# Designing a Two-Helix Binder Against a Bacterial ABC Transporter Protein

The target is an ABC-type quaternary amine transporter from Bacteria; the sequence shown may be one domain of it.

Target sequence: MILSVKNLTKIYEDKTVVDNVEFELEKGKMLCILGPSGCGKSTILNMIGGFVKPNSGQIILDGEDITHLTAEKRDITTVFQSYGLFYHMNVFKNIAYGLKFKNMDKATIENKVNEMIDLVGLKGHEKKMIDELSGGQRQRVALARSLVLSPKLLLLDEPLSNLDQKLRVSMRLLIKNIQKNLGTTMIFVTHDQNEAFELADDIILMNKGKIEQHSYPLDIYKNPKNNFVLNFIGEKNIFEGYYVRPEDVKISDQGEDGVIKDIVFQGSSVKVVIQLEDKTIDSYMLNNDFTNEVGDKVKVIYSKRKLPTN

Starting binder sequence: QKKRKEILKALVLNFQTLENFLVKIEKYLDAGDFEKAKMWAENAEERAERLREQADELIKVLKEEQ

Computed backbone of the complex, before any changes:
């Protein structure tokens, strides 16, 4: 494990914001810390980065206890939500900035920066000033600036939160491509579960300063550990003693009798609300396969899943 | 010379971090979560103190080089 976080705790005026958090991260893997706003995820990230001092616990990076090192002495870079770009410098100079602290000759700096510019898709923009760039291009500069330093760990503090939907999609693809090409160890924090499922090798779901579940994405979706995880992750129909994922509800020639009450077009999928004898059930179906209308009598089959013990 | 480079690296990093914490303060103020806004204001205060200390250290180093 390249990172070990042991019994990490942070307290503000007798309120515990991070409560005895412990986890490990393997080299070259992407960890997502997911959870509601204010659950402690950014506080954990900033404690690892050296910007917030823990009350207790340890942070071990590549076998070294870095808990008490100041941030500039840690082999960690952070992509801030605010990006932290220098508006008086062009793209090239922004990306090159940190390399001047590494006793590197000019030719080597130029090669590394140009390779990084190509990787983040900014070829031809090297001499543009930051105020000439789109929001997505500024994010790419921030990523390149951090990555060119070849850190042991890259931290991303809600990296997509300031982007519109189109830019979020393109940036998710870029981050995944960077991970694949460079093998960089990364931690990112987000409240958006779609980002977590798309990017992460492992997810830590947090609530109220504590880890609710830590596993790979499919396991969290299929096997929620407790009711908080079940209610936070994905869509569900909750009944007495069981739940049903909407994608597991099928219209069939067998099953329970129902009447279609509502149809909500969502693009490639359609949400269908079906009235059964004693309950209503939400279903997700592919738009291509859906031919029914509101009021149709149908039969449905679905898979029941046992509610987690809370 | 190397010492002033180390101080400058730390100074720049703390400035960028302070800016990020101000973004979080505004986020929580806008959401009406004054407890979280206060928490991030305390974090920002600590970064500002570090920034002041590092600026003082840089001044001392520059005076010694004269």

Every structure and every judgment of binding described here was computed, not measured in the laboratory.

Design 1. Judged against the running best, here the starting design, the substitution of glutamate 19 to arginine was predicted to confer no change in binding to the target, and it was not carried forward. Residue 19 lies on helix 1 of the binder, where the glutamate packed against Ser82 of the target. The arginine made only slight contact with that serine. Reversing the charge mattered little, perhaps because serine carries no charge to favor either side chain.

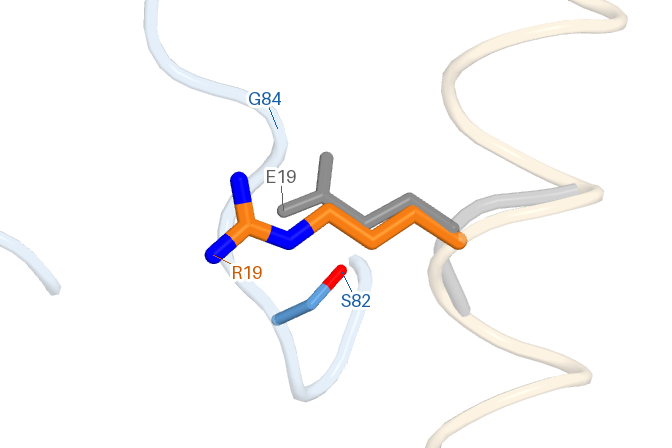
Glutamate 19 to arginine on the binder, with Ser82 and Gly84 of the target. These views use one predicted model apiece and draw its polar contacts as dashes; the text follows the consensus of the predictions, so the two can differ.

Design 2. For the variant combining leucine 13 to valine, asparagine 20 to glutamine and tyrosine 28 to asparagine, all on helix 1, the predicted binding affinity declined sharply, and the running best stood. Leucine 13 had packed on the target's Phe51, Ala71 and Glu72; the smaller valine kept only Phe51. Glutamine 20 still packed on Phe80 and bonded to Asp157 and the backbone of Gln81, but lost the backbone of Ser82. Tyrosine 28 had hydrogen-bonded to the backbone of Gly38, and asparagine made no lasting contact. Elsewhere, binder Glu19 lost its packing on Ser82 and Lys24 its bond to Gln81, while Arg50 gained a salt bridge with Glu72. The loss of nonpolar bulk at position 13 may have contributed, but the three substitutions were not separated.

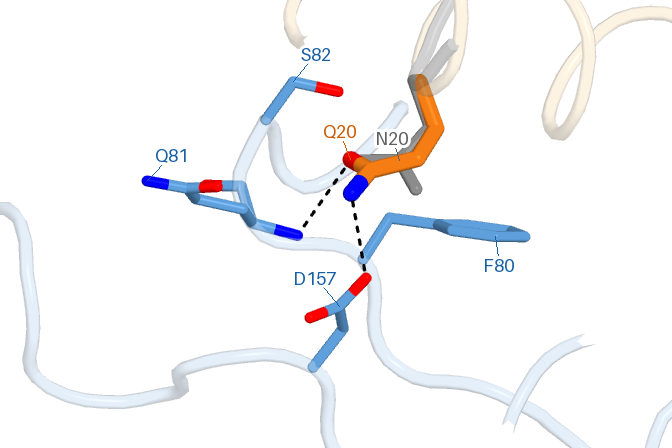
Asparagine 20 to glutamine on the binder, with Phe80, Gln81, Ser82 and Asp157 of the target.

Design 3. When threonine 17 to alanine was modeled, the complex with the target was predicted to be stabilized, and the substitution entered the running best. Residue 17, on helix 1, faced Phe51 and Phe80 of the target, and the alanine still packed on both. The neighboring binder residue Phe21 gained contacts with Phe51 and Val52. A plausible reason is that the smaller, wholly nonpolar side chain suited this aromatic surface and left more room for Phe21.

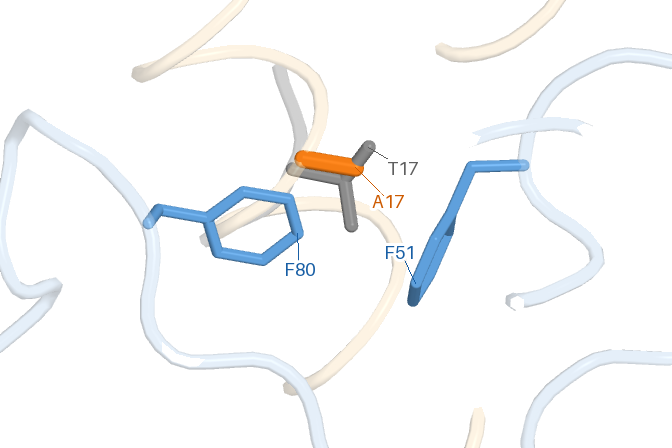
Threonine 17 to alanine on the binder, with Phe51 and Phe80 of the target.

Design 4. Binding to the target under glutamate 42 to histidine, asparagine 43 to phenylalanine and glutamine 54 to asparagine was predicted to be improved, and all three substitutions were carried forward. They lie on helix 2. Glutamate 42 had sat close to the target's Glu13, a like charge; histidine packed on Tyr12 instead. Asparagine 43 had packed on and hydrogen-bonded to Tyr12, whereas phenylalanine packed on Lys10 and Val52. Residue 54 had no lasting target contact before or after. Binder Glu35 now came close to Glu13, so one repulsion may have replaced another. The gain may reflect the added nonpolar contact at position 43, but no single substitution can be credited.

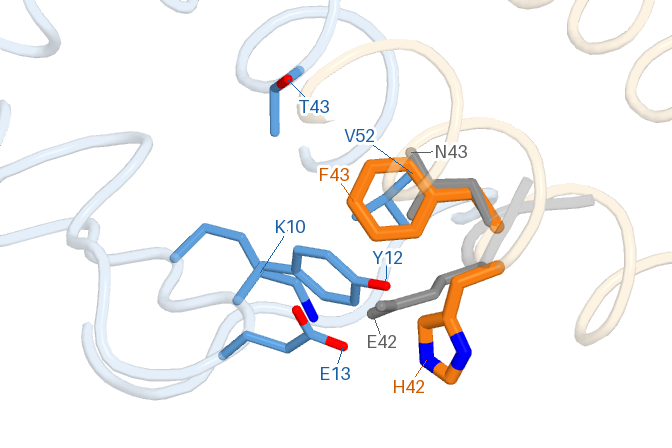
Glutamate 42 to histidine and asparagine 43 to phenylalanine on the binder, with Lys10, Tyr12, Glu13, Thr43 and Val52 of the target.

Design 5. Leucine 18 to lysine, lysine 27 to glutamine and lysine 38 to alanine together rendered the binder neither more nor less potent at binding the target, by prediction, and none was kept. Residue 18, on helix 1, had no lasting target contact with either side chain. Lysine 27, also on helix 1, had formed a salt bridge with Glu158 while lying near the like-charged Lys41; glutamine only grazed Gln81. On helix 2, lysine 38 gave up its salt bridge with Glu13, and alanine made slight contact with Tyr12. Binder Glu35 exchanged its closeness to Glu13 for a salt bridge with Lys15, and Asn20 gained a bond to the backbone of Ser82. These gains may have offset the lost charge pairs.

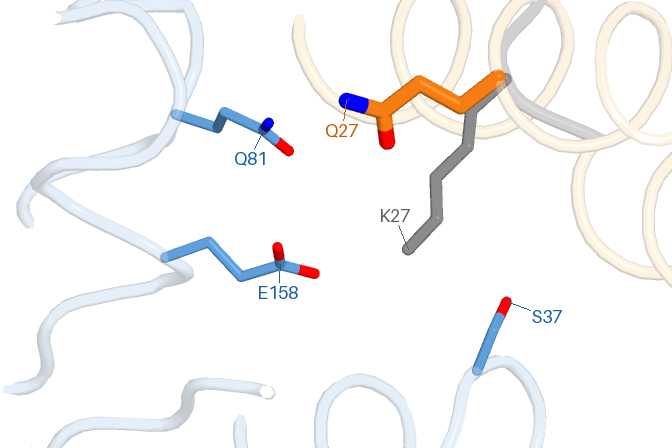
Lysine 27 to glutamine on the binder, from the triple substitution, with Ser37, Gln81 and Glu158 of the target.

Design 6. Judged against the running best, lysine 27 to glutamine alone was predicted to confer no change in binding to the target, and lysine was retained. The salt bridge with Glu158 disappeared, as did the nearby like charge of Lys41, leaving only a light touch on Gln81. The neutral side chain gave up an attraction and a repulsion together, which may be why the balance held.

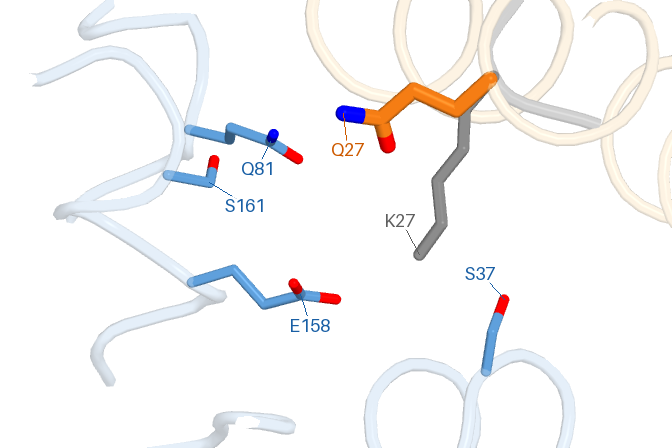
Lysine 27 to glutamine as a single substitution on the binder, with Ser37, Gln81, Glu158 and Ser161 of the target.

Design 7. For the leucine 29 to isoleucine variant, the predicted binding affinity held steady, and the substitution was not adopted. Residue 29, on helix 1, had no lasting contact with the target in either form. The two side chains are also alike in size and polarity, so little difference would be expected.

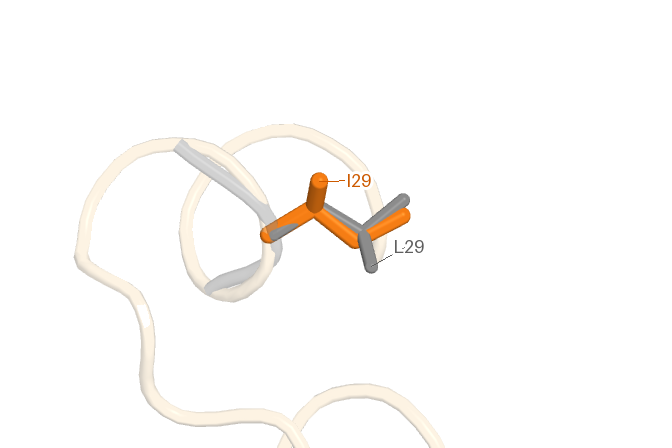
Leucine 29 to isoleucine on the binder, with no target residue close enough to be drawn.

Design 8. When lysine 2 to glutamate was modeled, the complex with the target was predicted to be unaffected, and the running best stayed as it was. Lysine 2, near the start of helix 1, had no lasting target contact, and glutamate only brushed Asn103. Binder Glu6 moved close to the target's Glu72, a like charge, without any predicted penalty overall.

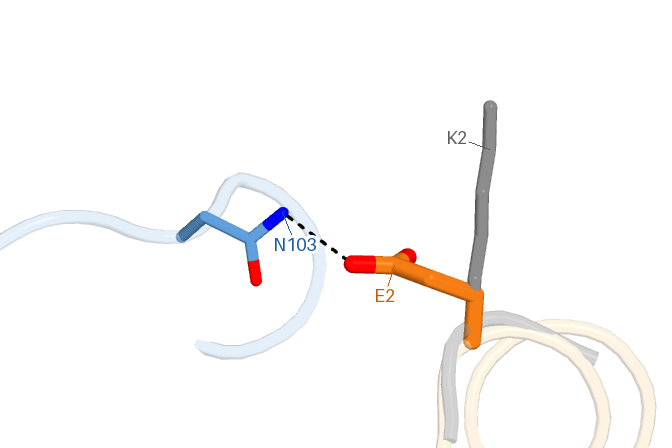
Lysine 2 to glutamate on the binder, with Asn103 of the target.

Design 9. Binding to the target under lysine 5 to leucine, leucine 8 to glutamate and valine 23 to tyrosine, all on helix 1, was predicted to be preserved, and the three were not carried forward. Lysine 5 had only grazed Lys100, Phe101 and Asn103; leucine packed on Phe101. Leucine 8 had packed on that same phenylalanine, and glutamate formed a salt bridge with Lys100 instead. Tyrosine 23 packed on Gln81 and hydrogen-bonded to Asn162, where valine had made slight contact with Gln81 and Ser82. Binder Asn20 gained bonds to Ser82 and Lys36 one to the backbone of Gly38, while Lys24 lost its salt bridge with Glu158. Nonpolar contact with Phe101 may simply have passed from position 8 to position 5.

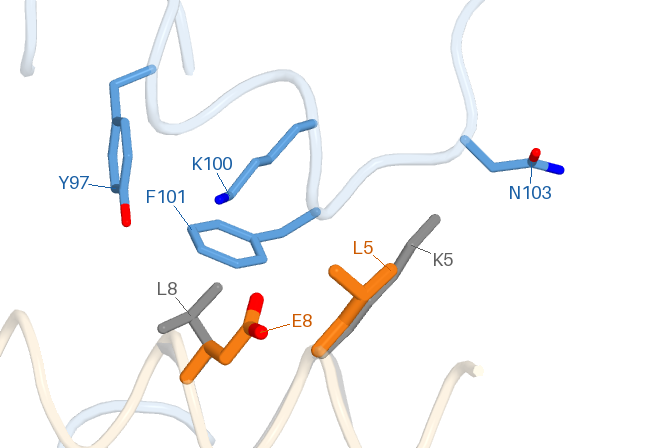
Lysine 5 to leucine and leucine 8 to glutamate on the binder, with Tyr97, Lys100, Phe101 and Asn103 of the target.

Design 10. Glutamate 6 to tyrosine, alanine 10 to glycine and arginine 47 to histidine together rendered the binder far less potent at binding the target, by prediction, and were set aside. On helix 1, tyrosine 6 still packed on Lys73, but glycine 10 merely grazed Glu72, on which alanine had packed. On helix 2, histidine 47 kept both the packing on Phe51 and the bond to its backbone. Binder Lys38 lost its salt bridge with Glu13 and gained a bond from its own backbone to Tyr12. These modest shifts do not account for so large a decline, nor do they show which substitution caused it.

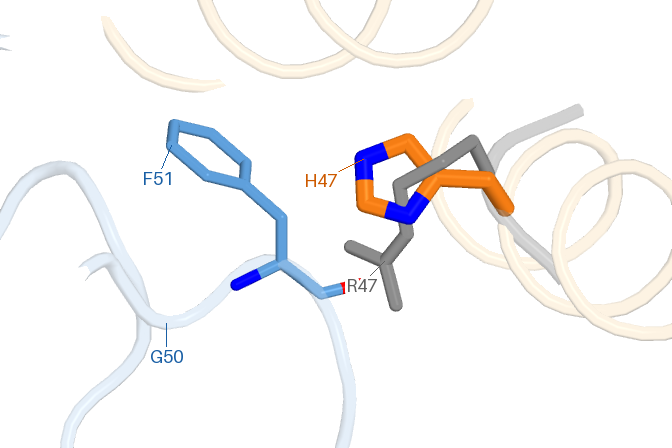
Arginine 47 to histidine on the binder, with Gly50 and Phe51 of the target.

Design 11. Judged against the running best, arginine 52 to alanine was predicted to confer no change in binding to the target, and arginine stayed. Residue 52, on helix 2, had no lasting target contact in either form. Removing its charge and bulk therefore took nothing visible from the interface.

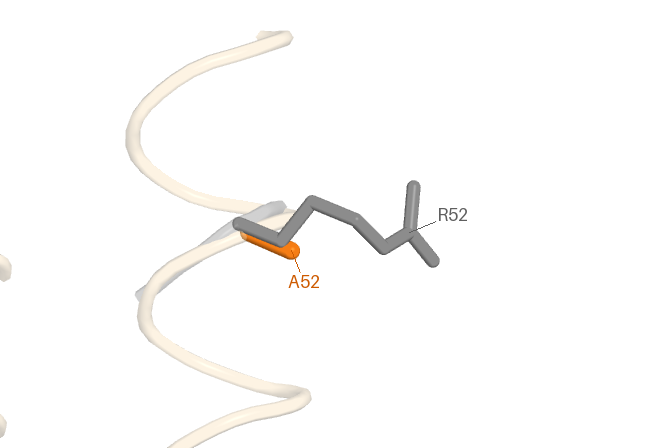
Arginine 52 to alanine on the binder, with no target residue close enough to be drawn.

Design 12. For the glutamine 16 to asparagine variant, the predicted binding affinity held steady, and glutamine was retained. On helix 1, glutamine 16 had packed on Phe80 and hydrogen-bonded to the backbone of Gly84. The shorter asparagine kept the first contact and lost the second, and binder Lys24 lost its bond to Gln81. The retained contact with Phe80 may have been the more important one.

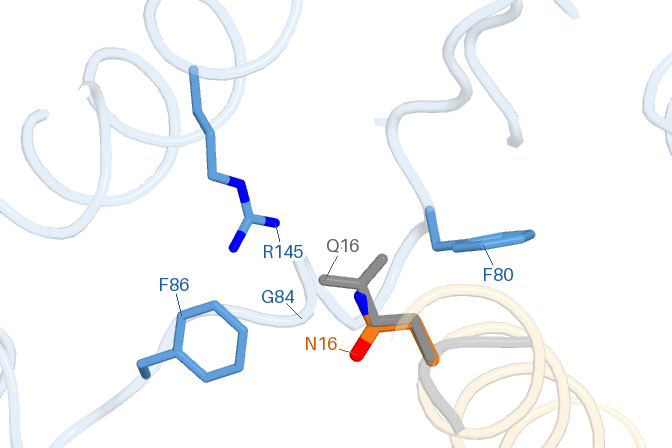
Glutamine 16 to asparagine on the binder, with Phe80, Gly84, Phe86 and Arg145 of the target.

Design 13. When valine 23 to tyrosine, glutamate 26 to serine and lysine 27 to glutamine were modeled together, the complex with the target was predicted to be unaffected, and none of these helix 1 substitutions was adopted. Tyrosine 23 packed on Gln81 and Ser82 and bonded to Asn162. Residue 26 had no lasting contact before or after, and glutamine 27 again exchanged the Glu158 salt bridge for a slight touch on Gln81. Asn20 gained bonds to Ser82, while Lys24 lost its own salt bridge with Glu158. The new polar and aromatic contacts may have balanced the lost charge pairs.

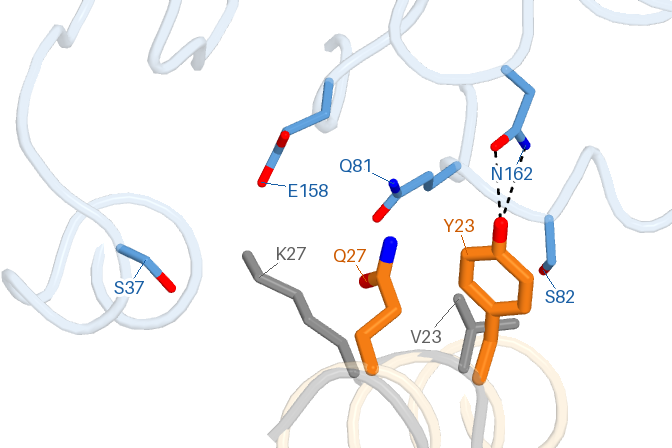
Valine 23 to tyrosine and lysine 27 to glutamine on the binder, with Ser37, Gln81, Ser82, Glu158 and Asn162 of the target.

Design 14. Binding to the target under glutamate 6 to glutamine, asparagine 20 to aspartate and valine 23 to tyrosine, all on helix 1, was predicted to be preserved, and the running best was unchanged. Glutamine 6 packed on Glu72 rather than Lys73. Aspartate 20 kept Phe80 and the backbone of Gln81 and gained contacts with Ser82, but its hydrogen bond to Asp157 gave way to a clash of like charges. Tyrosine 23 again reached Gln81, Ser82 and Asn162. Binder Lys24 lost its contacts with Ser42, Gln81 and Glu158. The new contacts may have offset these losses.

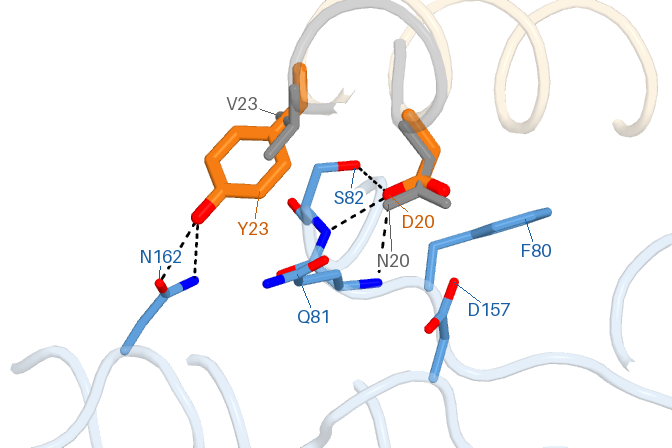
Asparagine 20 to aspartate and valine 23 to tyrosine on the binder, with Phe80, Gln81, Ser82, Asp157 and Asn162 of the target.

Design 15. Alanine 17 to leucine rendered the binder less potent at binding the target, by prediction, and alanine was kept. Leucine still packed on Phe51 and Phe80, but binder Phe21 lost its contacts with Phe51 and Val52, and Lys24 its salt bridge with Glu158. Asn20 gained a bond to the backbone of Ser82, and Trp40 packed on Asn46. The larger side chain probably crowded the space that alanine had left for Phe21.

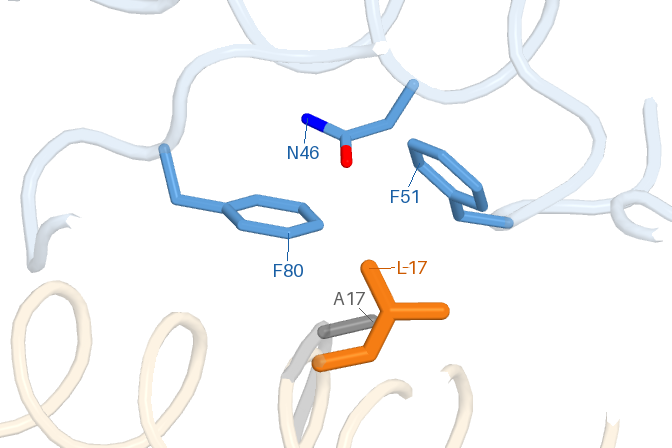
Alanine 17 to leucine on the binder, with Asn46, Phe51 and Phe80 of the target.

Design 16. Judged against the running best, lysine 24 to serine was predicted to confer no change in binding to the target, and it was not carried forward. On helix 1, lysine 24 had bonded to Ser42 and Gln81 and formed salt bridges with Asp157 and Glu158. The small, uncharged serine held none of these, although Asn20 gained a bond to the backbone of Ser82. The contacts alone do not explain why so much could be lost at no predicted cost.

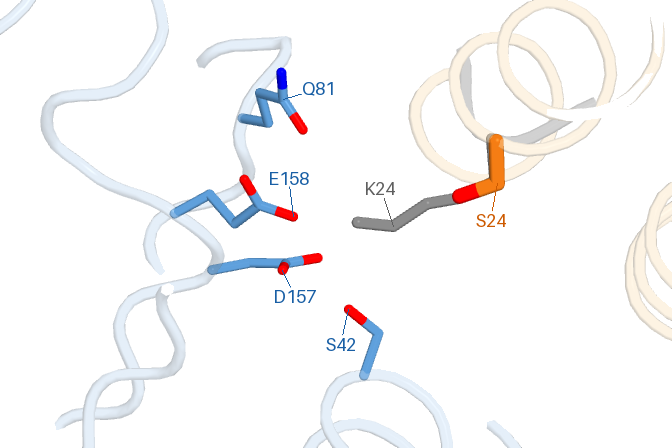
Lysine 24 to serine on the binder, with Ser42, Gln81, Asp157 and Glu158 of the target.

The best design overall was the running best established at design 4, carrying alanine 17, histidine 42, phenylalanine 43 and asparagine 54. It was predicted to bind better than the starting design.

Final binder sequence: QKKRKEILKALVLNFQALENFLVKIEKYLDAGDFEKAKMWAHFAEERAERLRENADELIKVLKEEQ

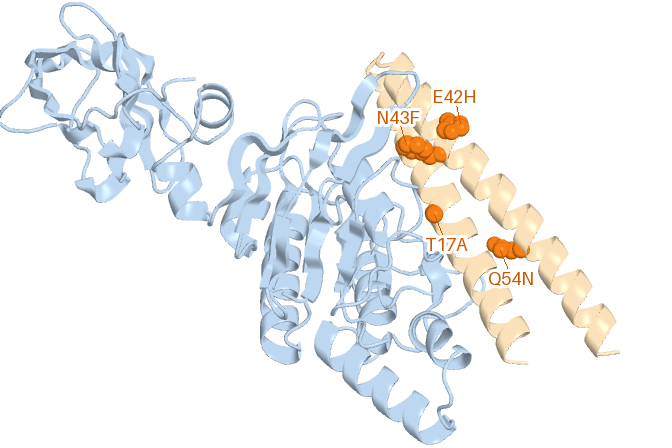
The whole final complex, with the target in pale blue, the binder in pale orange, and the side chains that differ from the start as orange spheres.

What this target wants from a binder

The predictions favor a helix 1 that lays nonpolar side chains along the target's aromatic surface. Position 17 gave the clearest lesson: alanine was preferred to both threonine and leucine, so a small nonpolar residue belongs between Phe51 and Phe80, with room beside it for Phe21. Leucine 13, alanine 10 and tyrosine 28 are prudently kept, since changes there accompanied large predicted losses, though always in company. Position 8 appeared more flexible, at least when leucine 5 supplied contact with Phe101.

On helix 2, the predictions favor histidine 42 and phenylalanine 43, near Tyr12, Lys10 and Val52, over glutamate and asparagine, though their separate shares are unknown. Arginine 47 also contacts Phe51, but its importance was not isolated.

Charge pairs at the edge seemed less decisive. Lysine 24 and lysine 27 could each be replaced by an uncharged residue without predicted loss, and lysine 38 could be replaced in combination. What the predictions advise against is bulk at position 17, and, more tentatively, trimming position 13 or 10 or placing an acidic residue at position 42 beside Glu13.